# Minibinder design against glycerol-3-phosphate dehydrogenase

The target was glycerol-3-phosphate dehydrogenase [NAD(P)+] from Synergistota. Its site was a mostly helical surface with a nonpolar center and charged margins, bordered on one side by strands and loops.

Target sequence: MSRITVFGGGSWGTALALSAARSGHSVLIWCRREEQAAAINSERRNPDYLQSAELPGTVSATSDAGLAASFSSNWVLALPTQSLRAFLPFIRPLFQPGREICNLAKGIEIGTGARVSEIVDELLPGCEYTVLSGPSFAAEVARGLPTALAAASRRRESARLWQSMLNARTLRVYTSQDVAGVETGGAVKNIMAIASGMALALGLGDNARAALVSRGLAEIMRLGEALGAHPQTLAGLTGMGDLVLTCYSEQSRNFRLGAALGRGLSLEDAQRQVGQTAEGAFTARAVVECAGRLSVDMPISLGVNRLLYEGSSPQEELDRLVSRDAKEEYPPDMMWGSSRAKLPKRERDV

Starting binder, 92 residues: MDKEERDRNLSRFLLQMIKFTESMSENPGDNPEEFENIRKEMEELLEPLEKISDDIDDPDFNIVFRYAKIFLDEMEEFLKNAKDDDDDDDDN

Binder helix 1 initially lay across target M240, V244 and L245, while helix 3 covered target A218, M221 and A235. Each variant was compared with the baseline, the best design up to that point. All structures were modeled, and every statement about binding is a prediction drawn from those models, not a measurement.

## Helix 1 and the surrounding surface

Variant 1, I18W with M24W, was predicted to leave binding about the same. On helix 1, W18 kept target Y248 but exchanged V244 for L245, and W24 reached target L237 from a previously unengaged position. The pose shifted with no evident benefit from the larger rings, and neither mutation was kept.

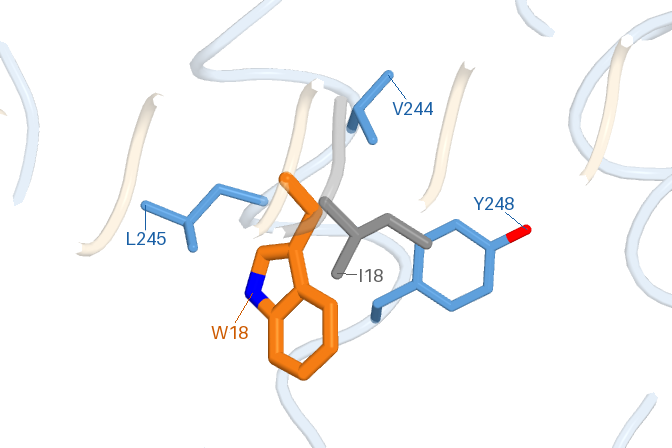
I18W beside target V244, L245 and Y248, with the old side chain gray, the new one orange and target residues blue. Only one of the repeated predictions is pictured each time, with dashes for its possible hydrogen bonds; the text goes by what most predictions agree on, which may be fewer bonds.

Variant 2 paired L14F with D86K and was computed to be neutral. The larger F14 retained target S214 and L217 and added M240 and V244, but the binder moved and its T21 lost target G241. Position 86 on helix 3 stayed outside the interface. The starting design remained the baseline.

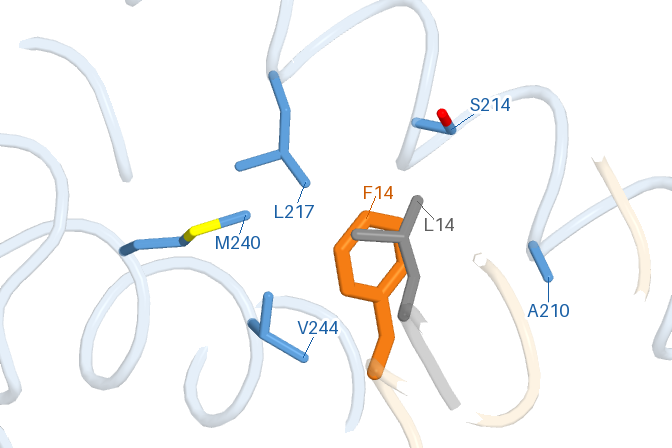
L14F among target S214, L217, M240 and V244.

R12V and N92D, in variant 3, also brought no predicted change and were dropped. Binder R12 had only grazed target E347 and V350, so valine probably gave up little. Position 92, at the binder's C-terminus, made no lasting contact in either form.

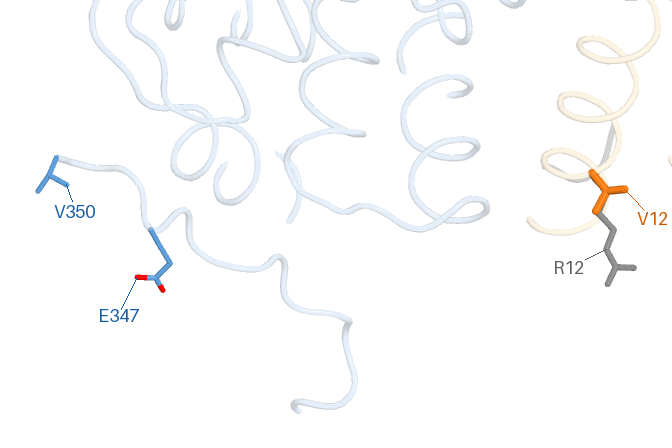
R12V near target E347 and V350.

Variant 4, E22K with N62R, was predicted to strengthen binding and became the baseline. K22 rested against target L245 as the glutamate had, and position 62 on helix 3 remained without a partner. The pose shifted, moving binder L14 from target S214 and L217 to A210, V213 and V244. Both mutations made an acidic binder less negative, which may have helped, but their own contacts did not explain the gain.

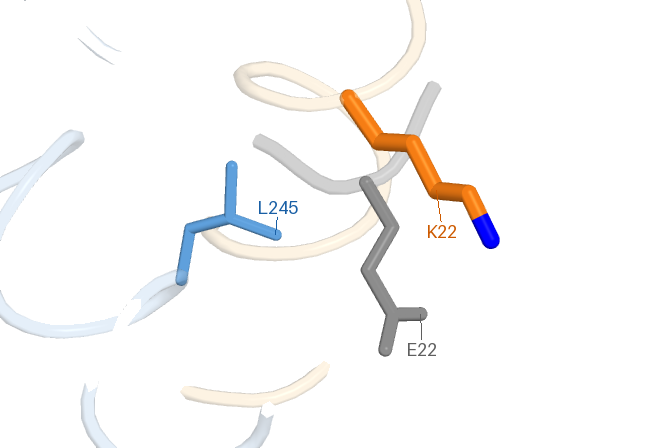
E22K next to target L245.

With T21I and S25R, variant 5 was expected to bind about as well as the baseline. R25 formed a salt bridge with target E140 and hydrogen bonds to the backbone of P135 and P146, where serine had bonded to P135 and T147. I21 kept target G241 but lost P135 and L245. The effects may have canceled, and neither mutation was retained.

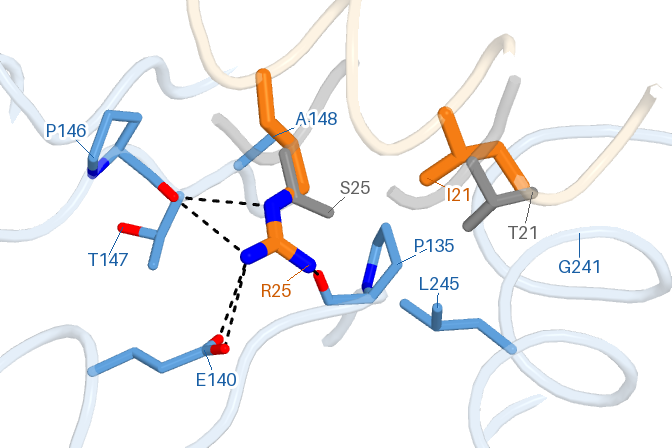
S25R and T21I with target P135, E140, P146, G241 and L245.

## Helix 3 and its charged borders

Variant 6 combined R8G with P59S for a predicted gain, and both were carried forward. Binder position 8 skimmed target N207 before and after, while S59, early in helix 3, made a faint new contact with target E328. Elsewhere, binder M17, M24 and F61 gained target G241, L237 and R215, respectively. Adding glycine and removing proline both loosen a backbone, so either might have helped other residues settle.

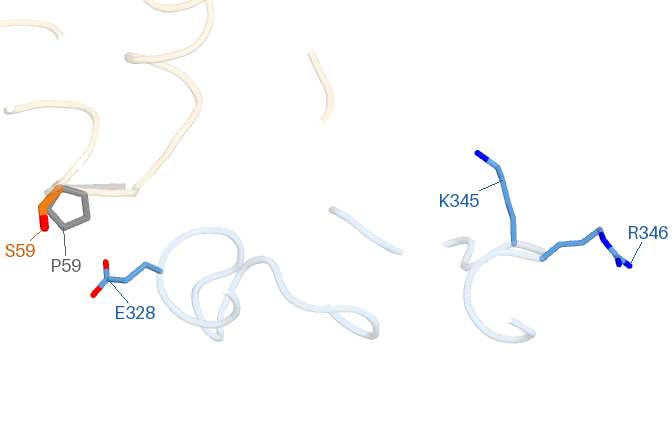
P59S near target E328, K345 and R346.

L15K and F71Q, in variant 7, were computed to be favorable and entered the baseline. F71 had leaned on target M240, whereas Q71 lay against A235 and hydrogen-bonded to its backbone, something a phenyl ring cannot do. Position 15 had no stable contact either way. Helix 1 also gained interactions, including a hydrogen bond from T21 to the backbone of target G241. Glutamine offered the more direct explanation, but it was not tested alone.

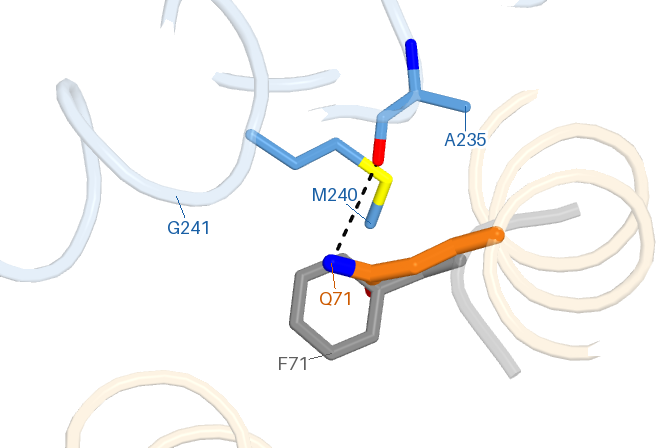
F71Q beside target A235, M240 and G241.

Variant 8, Y67F with I70K, was expected to be a much weaker binder and was discarded. F67 still met target M221, P231 and A235, but lost L234 and, lacking a hydroxyl, the hydrogen bond to E225. I70 had covered target P231, Q232 and A235, while lysine only brushed P231. The missing bond, the lost nonpolar packing or both could have been responsible.

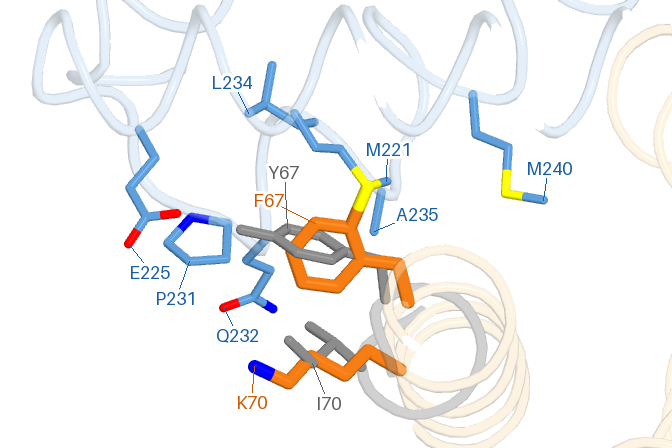
Y67F and I70K with target M221, E225, P231, Q232 and A235.

Variant 9 introduced D60W and F61Q, a large predicted loss that left the baseline in place. D60 had formed salt bridges with target R215 and R222, and F61 had lain against S214 and R215. The variant could not be placed reliably, so its contacts were unknown. Removing an acid from between two arginines, along with the neighboring aromatic packing, was a plausible cause.

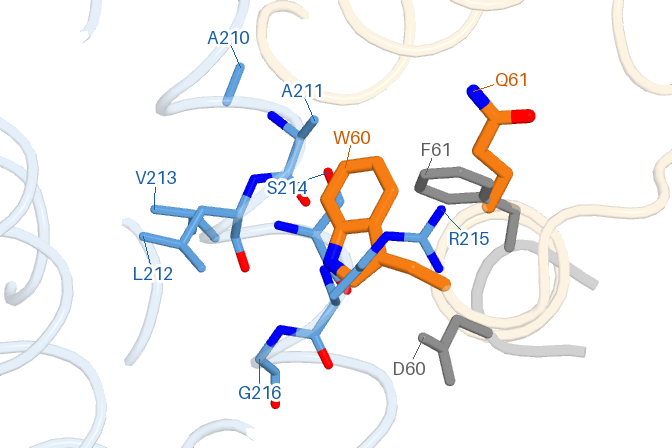
D60W and F61Q overlaid on the baseline pose, near target S214 and R215.

## The face shared by helices 1 and 3

M17L with E74Q, variant 10, was predicted to weaken binding and was not kept. L17 touched the same target residues as methionine: M240, G241 and V244. E74 had rested on target Q232, and Q74 bonded to that residue's backbone instead. These modest differences did not clearly explain the loss, although binder T21 and M24 also gave up hydrogen bonds to target G241 and Y174.

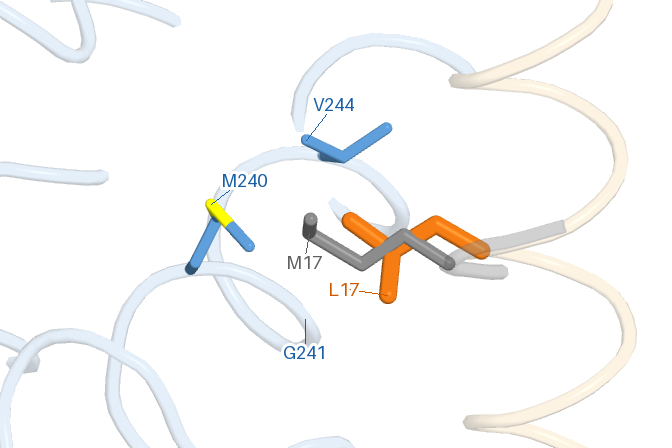
M17L against target M240, G241 and V244.

Variant 11 carried K3Y and R66Q, which were computed to make little difference and were set aside. Y3 traded a salt bridge with target D325 for packing and a backbone hydrogen bond at E329. Q66 lost the salt bridge to target E225 with no replacement. Either these peripheral charge pairs mattered little or the tyrosine compensated.

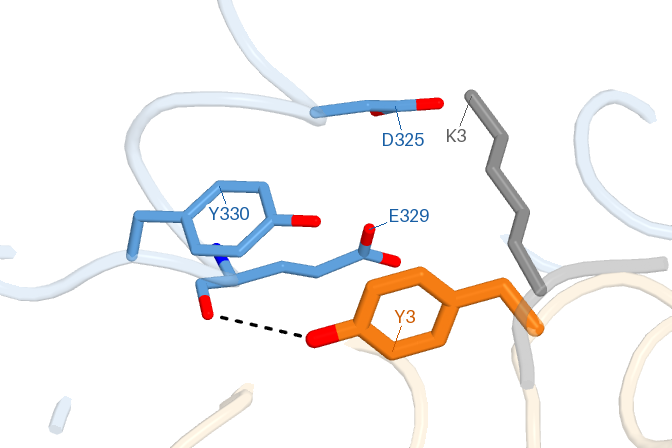
K3Y near target D325, E329 and Y330.

In variant 12, L10M and the reversion Q71F were computed to be unfavorable, so the baseline stood. L10 had sat against target A211 and S214, but methionine scarcely reached S214. F71 kept contact with target A235 without the backbone hydrogen bond. This agreed with variant 7 in suggesting a preference for glutamine at 71, again with a second mutation clouding the comparison.

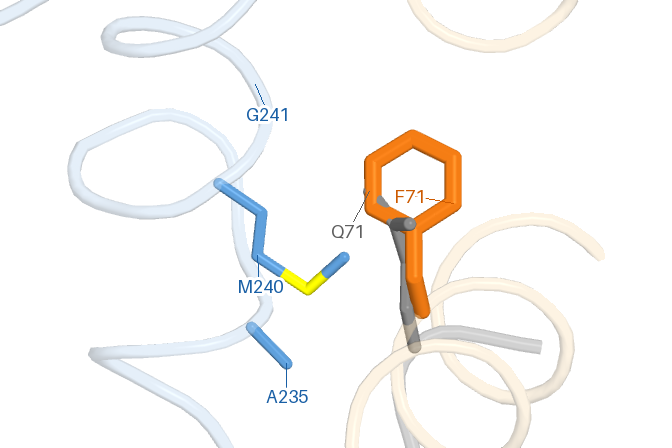
Q71F beside target A235, M240 and G241.

Variant 13, E4Q with V64A, was predicted to weaken binding sharply and was rejected. E4 had only glanced off target N207, whereas V64 had fitted against L217 and A218 in the nonpolar center. No trustworthy pose emerged. Shrinking valine to alanine could have left a gap there, making it the likelier, though unproven, cause.

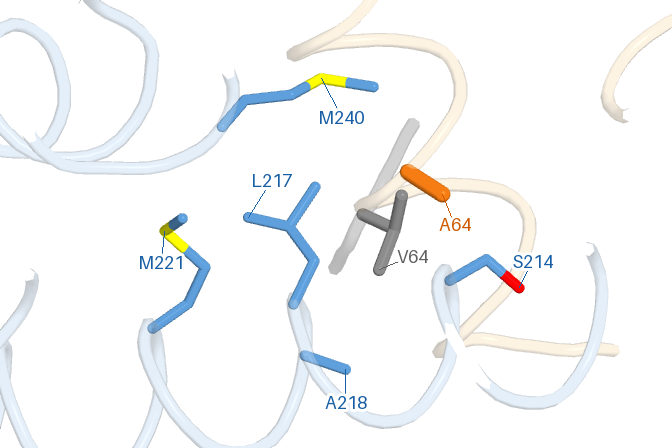
V64A among target S214, L217, A218 and M221.

L14F returned with E74L in variant 14, which was expected to be a far weaker binder and was not adopted. L14 had contacted target A210, V213, V244 and Y248, and E74 had met Q232. The new pose was too uncertain to interpret. Since L14F had been tolerated on an earlier baseline, suspicion fell on placing leucine beside the polar Q232, or on the combination.

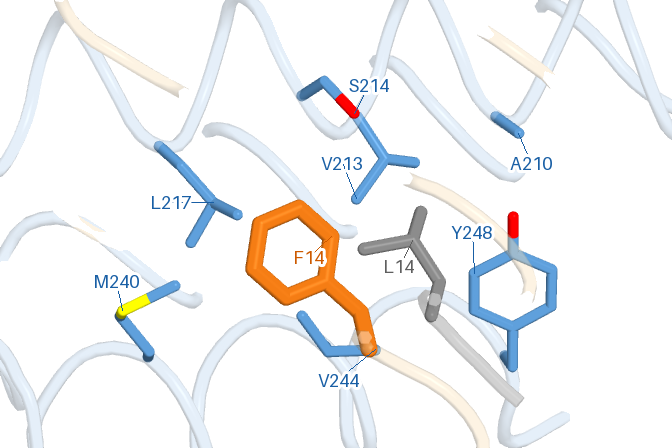
L14F overlaid on the baseline pose, among target A210, V213, V244 and Y248.

Variant 15 joined L14F to T21V with no appreciable predicted change, and the baseline was retained. F14 gave up target Y248 and gained S214 and L217. V21 lost target L245 and, having no hydroxyl, the hydrogen bond to G241. Phenylalanine thus appeared acceptable on this baseline too, further implicating E74L in variant 14.

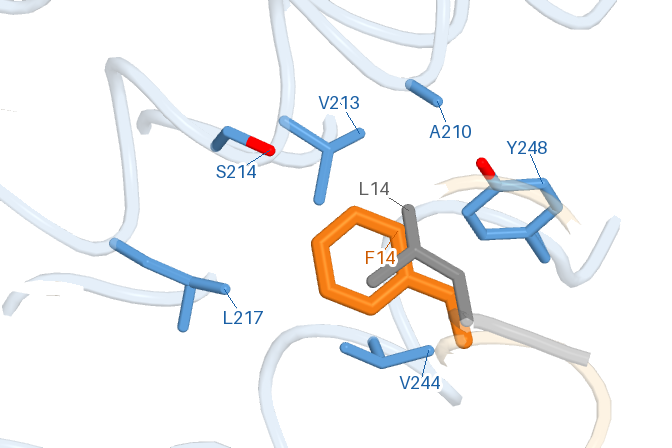
L14F with target S214, L217, V244 and Y248.

S11E and D57E, in variant 16, were computed to be neutral and were not kept. E11 reached target D206 and A210, which serine had only skimmed, but repulsion from D206 may have offset that packing. Loop residue 57 moved from a faint contact with target E328 onto P331. Binder Q71 also lost its hydrogen bond to target A235, suggesting that this bond was not essential.

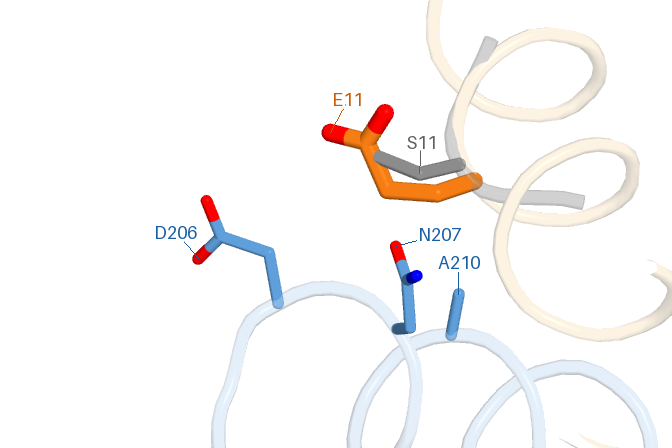
S11E near target D206, N207 and A210.

## The interface as a whole

The best design was variant 7, which carried R8G, L15K, E22K, P59S, N62R and F71Q and was expected to be a much stronger binder than the starting design. Its interface was modeled with confidence.

Final sequence: MDKEERDGNLSRFLKQMIKFTKSMSENPGDNPEEFENIRKEMEELLEPLEKISDDIDDSDFRIVFRYAKIQLDEMEEFLKNAKDDDDDDDDN

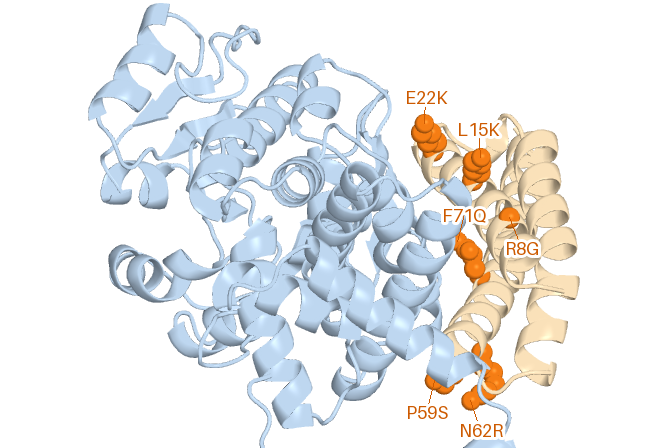
The final complex, with the target pale blue, the binder pale orange and side chains that differ from the start as orange spheres.

Because mutations came in pairs, preferences at single positions remained inferences. On binder helix 3, the predictions favored an acid at 60 facing target R215 and R222, an aromatic at 61, and branched nonpolar residues at 64 and 70. They also favored tyrosine at 67 to pack on target M221 and bond to E225, glutamine at 71 beside A235, and glutamate at 74 beside Q232.

On helix 1, they favored keeping L10 and M17, with nonpolar residues at 14 and 18 over the patch around target V244. Extra bulk at binder 14, 18 or 24 was tolerated without predicted benefit, and every predicted gain included a mutation with little or no direct contact. The changes to avoid were those that stripped helix 3 of its matched chemistry: every large predicted loss involved replacing D60 and F61, V64, Y67 and I70, or E74.